Tuning a nanobody against a UPF0033 domain protein

The target is a UPF0033 domain-containing protein from Pasteurellaceae: MDYQLDTRNYRCPLPLLMIKKALSTLTEDDSLLVLISTETAIKDIEQLCGTLNCFCQQNEDRSFILYKRSK

The starting binder is a nanobody of 118 residues: EVQLVESGGGLVQPGGSLTLSCAASGFTSDIDFMAWYRQAPGKKRELVAGIFSVGVTIYMDSVKGRFTISRDNAKNSVYLQMNSLRAEDTAVYYCAASDSGGDGVGYWGQGTLVTVSS

Structure prediction before any mutation:
């Protein structure tokens, strides 16, 4: 299933915490489109994805598609 | 003791509407995330919509624009307004909640049946 999470109105650390919680509620068949503001550093999203062992791909200027890696 | 109690399920015609309610009790800390999941026979349980205490929402794409999740933080309650219901929305709907310290959702209701049928 495809899901969307809009974090654009929130300041660090809330966007990263919400992304982490959202991914923990999803399975490897799911995708999460995340919208971020200019206050959220792209490298922090990429580091979070590495820590959580998930794929992240920038979709547009301020959005990412995240999904869990299968083992 | 933590309890989640759902209500509002029932039989409805296609195109109809229902409102699901869930009241949480027994939490000793803030509930940072509340959600509705559903499970149809023979299918995996899936997230329908979720809402953080600060008001940010997550929706499954197939229900976006038809379903609205909301919460009342003072009552620790979450609601799902379901409009333009389709046969494919037939499932047992579960309320779920997480406190700020846990991964995923840690608490589940017993479920309420929604049947969309002519």
């Amino acid at each position: 299933m495809d899901y969307q999470l809009d974090t654009r109105n929130y300041r660090c650390p809330l966007p990263l915490l919400m992304i982490k919680k959202a991914l923990s509620t999803l399975t490897e068949d799911d995708s999460l489109l995340v919208l971020i503001s200019t206050e959220t550093a792209i490298k922090d999203i990429e580091q979070l994805c590495g820590t959580l062992n998930c794929f992240c791909q920038q979709n547009e200027d301020r959005s990412f598609i995240l999904y869990k890696r299968s083992k | 003791e933590v309890q989640l109690v759902e209500s509002g399920g029932g039989l409805v015609q296609p195109g109809g509407s229902l409102t699901l309610s869930c009241a949480a009790s027994g939490f000793t800390s803030d509930i940072d995330f509340m959600a509705w999941y559903r499970q149809a026979p023979g299918k995996k349980r899936e997230l329908v919509a979720g809402i953080f205490s600060v008001g940010v929402t997550i929706y499954m794409d197939s229900v976006k624009g038809r379903f609205t999740i909301s919460r009342d933080n003072a009552k620790n309650s979450v609601y799902l307004q379901m409009n333009s219901l389709r046969a494919e929305d037939t499932a047992v709907y579960y309320c779920a909640a997480s406190d700020s310290g846990g991964d995923g959702v840690g608490y589940w209701g017993q479920g309420t049946l929604v049947t969309v049928s002519s």

Numbering runs sequentially along each chain and follows no antibody scheme. The site spans the target's opening strand from Met1 to Asp6, its loop residue Tyr10, and a helical face carrying Met18, Lys21, Ala22, Ser24 and Thr25. The binder's framework lies along that strand, its CDR2 loop reaches from the strand to the loop and helix, and its CDR1 and CDR3 loops meet the helix. All structures and binding effects here are computed, not measured, and may be mistaken. Each variant is made from, and compared with, the best design so far, called the baseline.

What does Ser98Gly do in CDR3? Prediction: binding is about the same, and the starting design remains the baseline. Serine forms a hydrogen bond with target Lys21, whereas glycine only grazes it. That bond seems to be worth little, perhaps because water serves the lysine equally well.

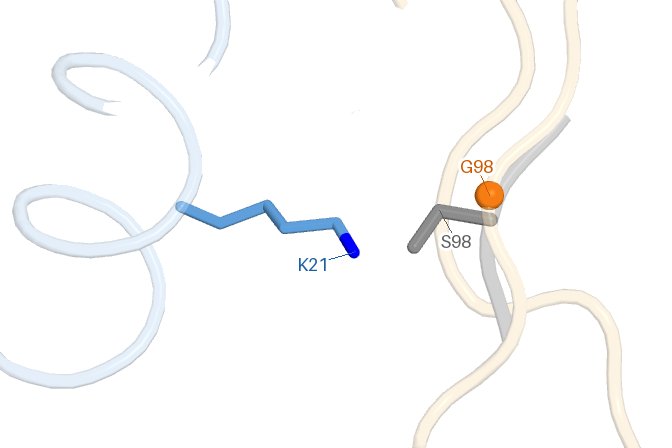
Ser98Gly is shown beside target Lys21, with the old side chain in gray, the new in orange and the target in blue. Only one of the repeated predictions is pictured each time, with dashes for its possible hydrogen bonds; the text follows the consensus of the predictions, so the two can differ.

What about Tyr59Ile, in CDR2? Prediction: the mutation is predicted to strengthen binding and enters the baseline. Tyrosine only brushes target Asp2, Tyr3 and Gln4, while isoleucine pairs its backbone with that of Gln4 through a hydrogen bond. Elsewhere, binder Asp103 comes to rest against target Ser24. Since the new bond uses no side-chain atoms, the benefit is probably indirect: without the bulky ring, this segment may sit more comfortably along the target strand.

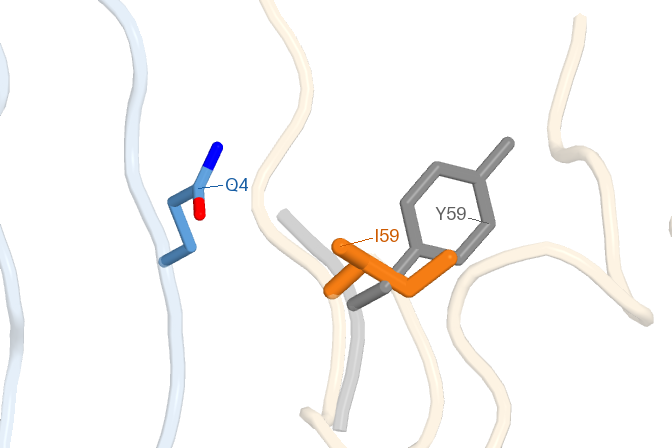
Tyr59Ile is shown with target Gln4.

How does the smaller side chain of Val56Ala fare? Prediction: this is a better predicted binder, and it becomes the baseline. Alanine keeps valine's contacts with target Tyr10 and Met18 and adds a backbone hydrogen bond to Tyr10. Shedding two methyl groups plausibly lets the CDR2 main chain approach closely enough to make that bond.

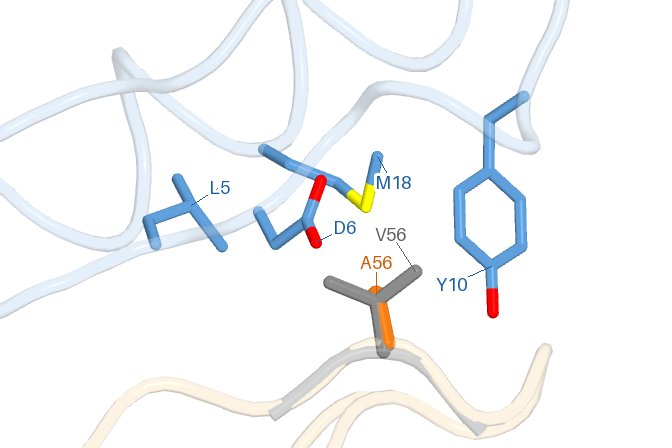
Val56Ala is shown among target Leu5, Asp6, Tyr10 and Met18.

What happens when Gly102Phe puts a ring into CDR3? Prediction: affinity is essentially unchanged, so glycine stays. Both residues bond to target Lys21 through the backbone, and the ring finds no packing partner on the target.

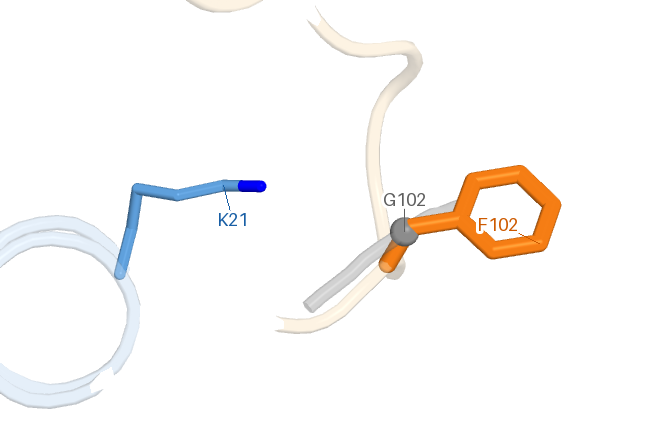
Gly102Phe is shown with target Lys21.

How do the neighboring CDR2 mutations Thr57Ile/Ile58Leu perform? Prediction: the pair is predicted to improve binding, and both are carried forward. Binder position 57 only skims target Gln4, Leu5 and Asp6, before and after. Position 58 keeps its contact with target Ala22 but trades target Tyr3 for Leu5. Leucine branches farther from the backbone than isoleucine, which may suit the hydrophobic surface between strand and helix, although this variant cannot divide the credit between the mutations.

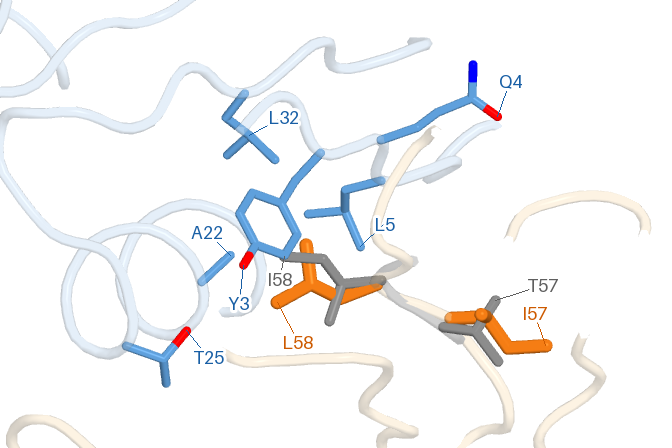
Thr57Ile/Ile58Leu is shown with target Tyr3, Gln4, Leu5, Ala22, Thr25 and Leu32.

Does Ile59Met make a difference? Prediction: binding holds level, and isoleucine is retained. The backbone hydrogen bond with target Gln4 persists, so a flexible, unbranched side chain appears to serve here as well as a branched one.

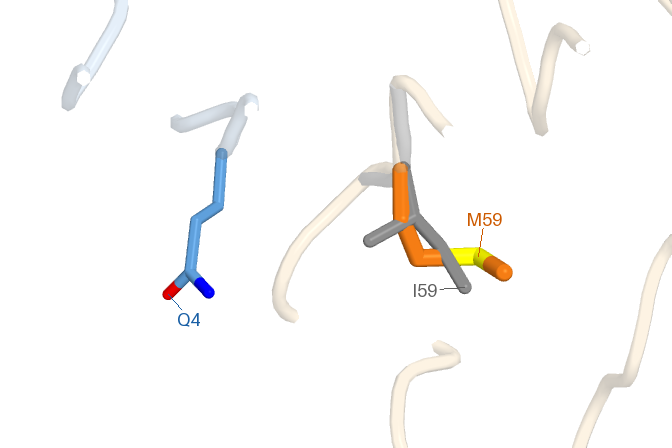
Ile59Met is shown with target Gln4.

What does Ala56Val do now that its neighbors have changed? Prediction: predicted affinity is lower, and alanine stays. Valine touches target Leu5 as well as Tyr10 and Met18, and binder Lys64 gains packing against target Gln4, but the backbone hydrogen bond from position 56 to target Tyr10 disappears. The exchange gives a consistent answer in both directions, suggesting that a close backbone approach matters more here than extra hydrophobic contact.

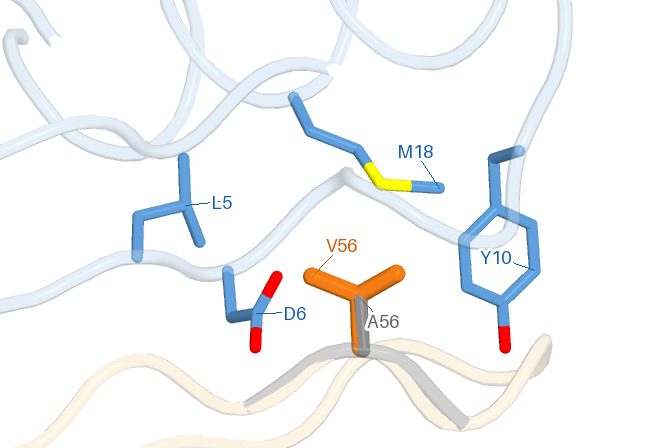
Ala56Val is shown among target Leu5, Asp6, Tyr10 and Met18.

What follows from Phe52Arg/Ile59Leu, both in CDR2? Prediction: this is a far poorer predicted binder, and it is set aside. The nanobody sits differently on the target. Where phenylalanine lies against target Met18 and Lys21, arginine instead contacts and hydrogen-bonds to target Tyr3, and binder Leu59 has no stable contact to replace the pairing with target Gln4. A positive charge is plausibly unwelcome beside a methionine and a lysine, but with two mutations and a shifted pose, the cause is not isolated.

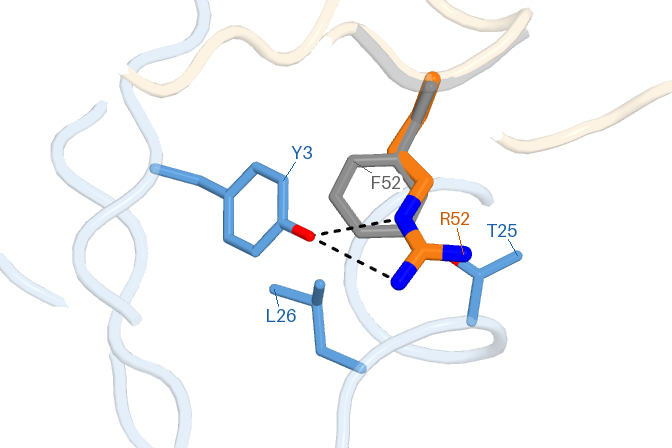
Phe52Arg is shown with target Tyr3, Thr25 and Leu26, with the old binder overlaid on the new pose.

How does the interface respond to a negative charge in CDR2, as in Val54Asp? Prediction: there is no appreciable change in binding, and valine remains. Aspartate preserves the backbone hydrogen bond and packing with target Tyr10 and also reaches target Leu14 and Met18. The added contact may be offset by the cost of placing a carboxylate against nonpolar residues.

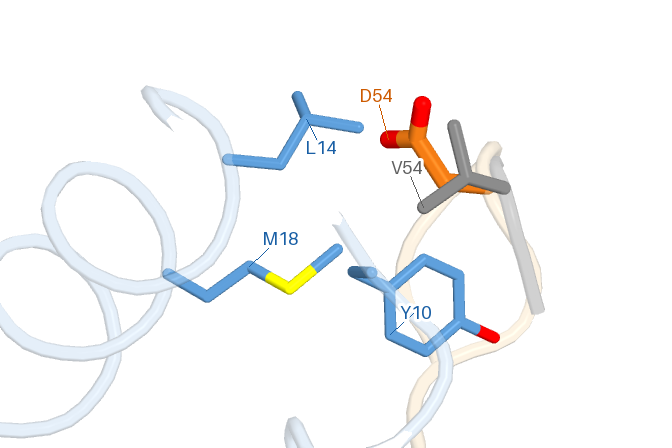
Val54Asp is shown with target Tyr10, Leu14 and Met18.

And a negative charge in CDR3, with Gly101Glu? Prediction: affinity is comparable, and the baseline stands. Neither residue makes lasting contact with the target, so the charge has no evident partner.

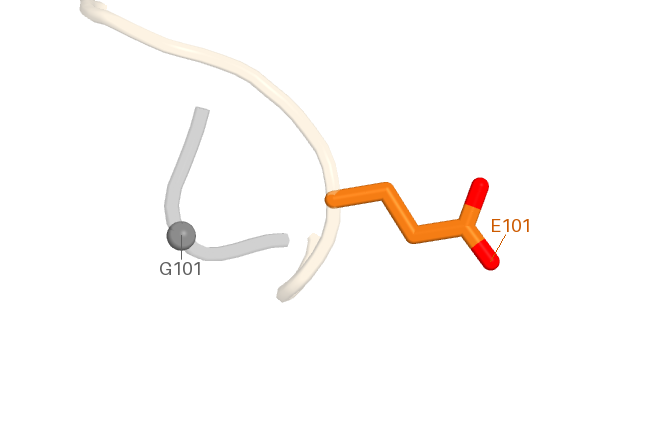
Gly101Glu is shown with the old binder overlaid on the new pose and no target residue near enough to draw.

What does Gly101His do at the same spot? Prediction: binding is again about equal, and glycine is kept. Histidine can stack and form hydrogen bonds, but it too stays clear of the target, which suggests that this position lies outside the working interface.

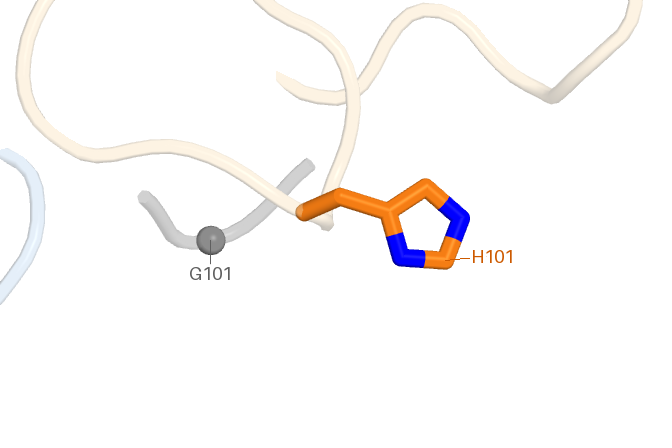
Gly101His is shown with the old binder superimposed on the new pose and no target residue within drawing range.

How does Leu58Ser/Ile59Leu compare? Prediction: the pair is predicted to weaken binding and is dropped. Binder Leu59 maintains the backbone bond with target Gln4. The small, polar Ser58, however, gives up the packing against target Leu5 and Ala22 and makes only glancing contacts. Leaving that hydrophobic patch uncovered is the likelier cause, though neither mutation is tested alone.

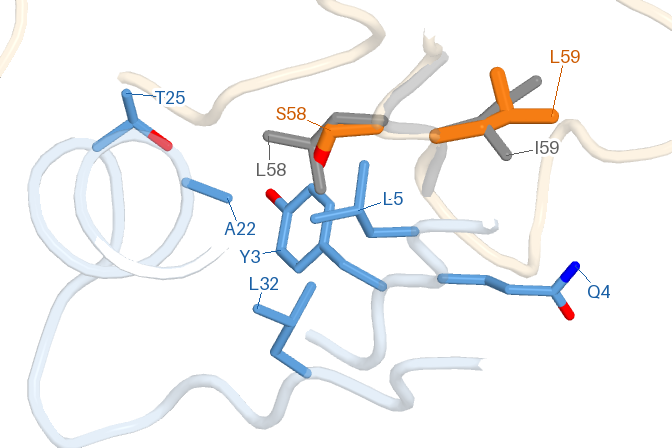
Leu58Ser/Ile59Leu is shown with target Tyr3, Gln4, Leu5, Ala22, Thr25 and Leu32.

What if CDR2 and CDR3 change together, in Val54Arg/Asp103Tyr? Prediction: affinity stays about where it is, and neither mutation is adopted. Arginine retains the backbone bond and packing with target Tyr10 and extends to target Leu14, while tyrosine rests on target Ser24 as aspartate does. Binder position 54 thus seems to tolerate either charge.

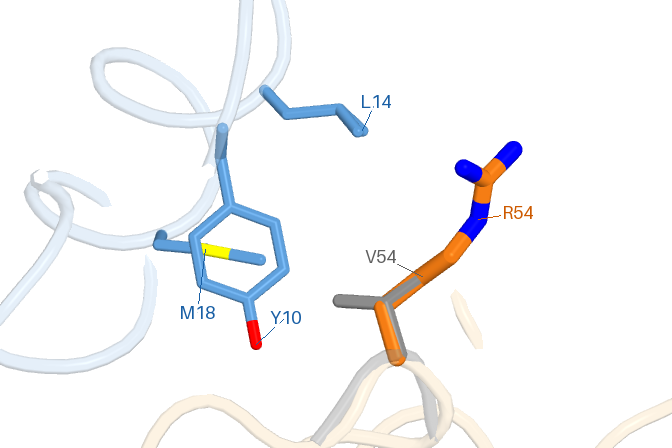
Val54Arg is shown with target Tyr10, Leu14 and Met18.

Where does Val54Phe/Leu58Ile land? Prediction: predicted binding is weaker, so the baseline holds. Phenylalanine spreads over target Tyr10, Leu14 and Met18 but loses the backbone bond to Tyr10. Isoleucine leaves target Leu5 for Tyr3 and Leu32 while keeping Ala22, and binder Lys64 gains packing against target Gln4. Either loss could be responsible, and the added contacts evidently do not compensate.

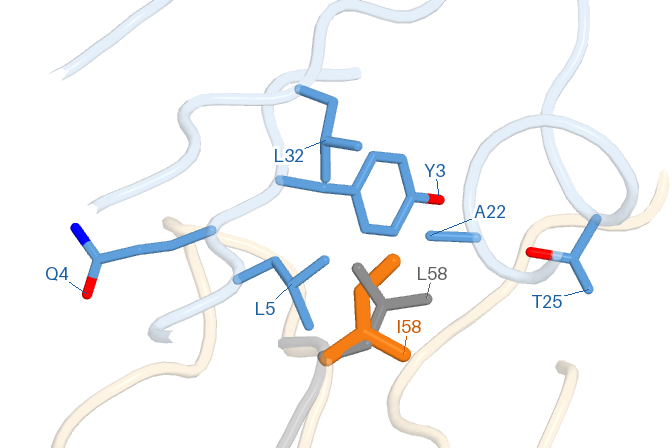
Leu58Ile is shown with target Tyr3, Gln4, Leu5, Ala22, Thr25 and Leu32.

What is the effect of Gly102Glu in CDR3? Prediction: binding is much the same, and glycine stays. The backbone bond to target Lys21 survives, but no salt bridge appears despite the opposite charges. Binder Asp103 also loses its packing against target Ser24, with no apparent net cost.

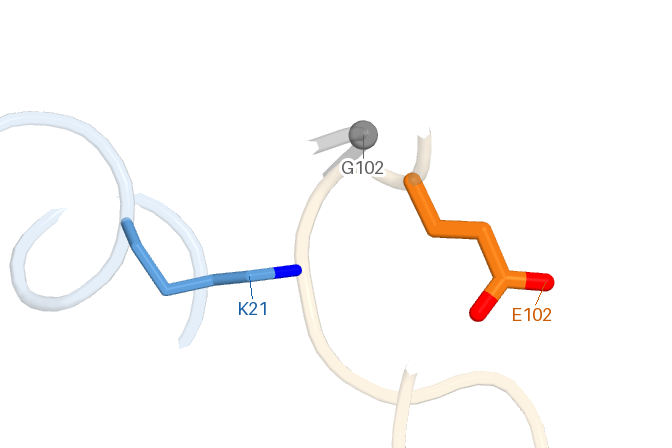
Gly102Glu is shown with target Lys21.

Does the added hydroxyl of Phe33Tyr matter in CDR1? Prediction: the effect on binding is roughly neutral, and phenylalanine remains. The ring still lies against target Lys21 but no longer against target Thr25, and the hydroxyl gains no hydrogen bond to the target. Either aromatic residue seems adequate for covering the lysine's hydrocarbon stem.

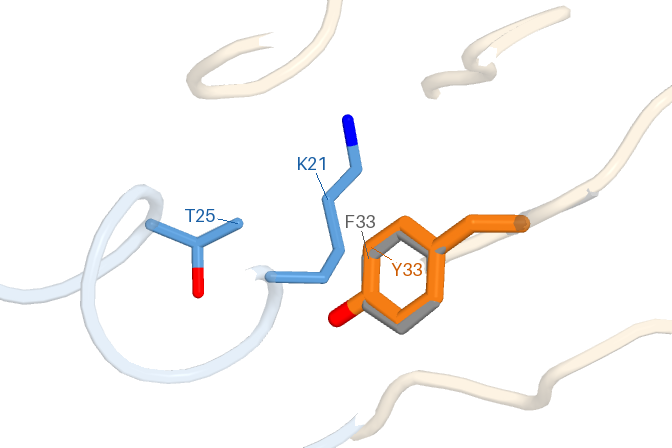
Phe33Tyr is shown with target Lys21 and Thr25.

What comes of Val54Gly/Leu58Pro? Prediction: the pair is predicted to impair binding severely and is discarded. Glycine keeps the backbone bond to target Tyr10 but has no side chain to lay against it, and proline holds target Leu5 while losing Ala22. Glycine also loosens a backbone, whereas proline constrains it and removes an amide hydrogen. Distortion of CDR2 may therefore add to the lost packing, with each mutation's share unknown.

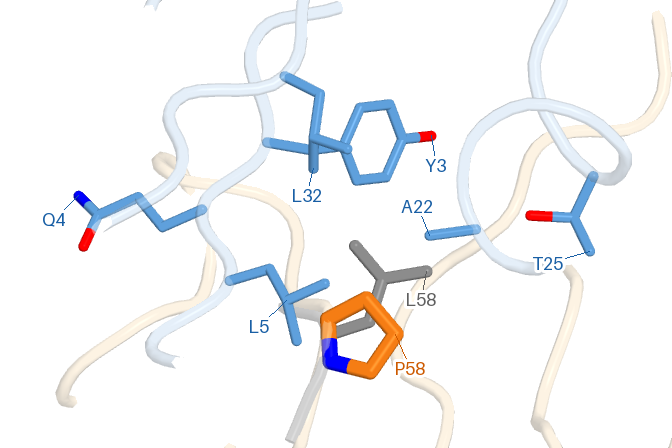
Leu58Pro is shown with target Tyr3, Gln4, Leu5, Ala22, Thr25 and Leu32.

How does Ile59Tyr/Gly101Ile fare? Prediction: the variant has lower predicted affinity and is not kept. The contacts do not explain this, since binder Tyr59 retains the backbone bond with target Gln4 and binder Ile101 makes no lasting contact. The earlier single mutations at these positions point toward tyrosine as the cause. If so, the backbone bond alone does not account for isoleucine's advantage at position 59.

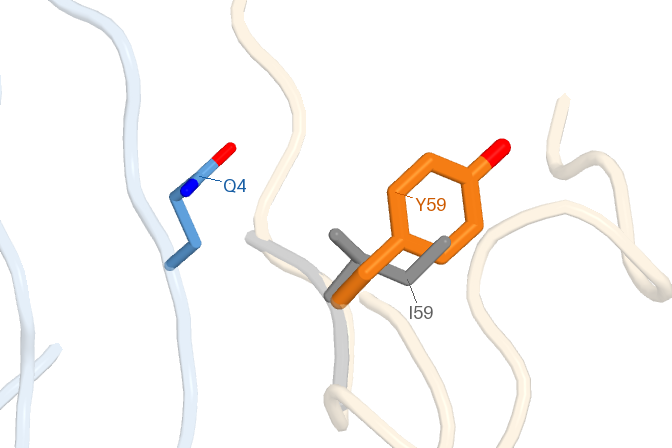
Ile59Tyr is shown with target Gln4.

The best design overall carries Val56Ala/Thr57Ile/Ile58Leu/Tyr59Ile, and its predicted binding is far stronger than that of the starting nanobody. Its sequence is: EVQLVESGGGLVQPGGSLTLSCAASGFTSDIDFMAWYRQAPGKKRELVAGIFSVGAILIMDSVKGRFTISRDNAKNSVYLQMNSLRAEDTAVYYCAASDSGGDGVGYWGQGTLVTVSS

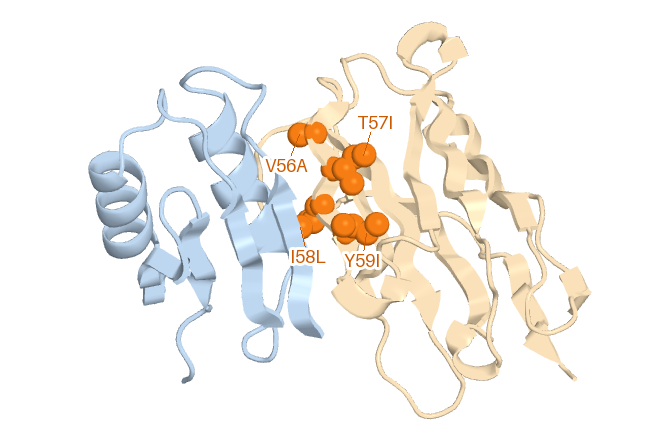
The final complex is shown with the target in pale blue, the binder in pale orange and the side chains that differ from the start as orange spheres.

What, then, does this target want from a binder? The predictions favor a CDR2 that fits closely against the target's strand, Tyr10 loop and helix. That means a small alanine at binder position 56, with its backbone bonded to target Tyr10; leucine at 58, covering target Leu5 and Ala22, alongside isoleucine at 57; and isoleucine or methionine at 59, where the backbone pairs with target Gln4. They also favor keeping binder Phe52 against target Met18 and Lys21. Position 54 accepts valine, aspartate or arginine, each of which both packs against and bonds to target Tyr10, and position 33 accepts phenylalanine or tyrosine.

The framework completes the confidently modelled interface, although no variant probes it: binder Leu47, Met60, Asp61 and Lys64 line the target's first four residues, and binder Lys44 forms a salt bridge with target Asp29. CDR3 meets target Lys21 and Ser24 largely through its backbone, and the side chains tried there bring no predicted gain. The predictions disfavor valine at 56 and tyrosine at 59 and, on the evidence of paired mutations only, arginine at 52, phenylalanine or glycine at 54, and serine, isoleucine or proline at 58. Around target Tyr10 in particular, they favor preserving backbone hydrogen bonds over adding bulk.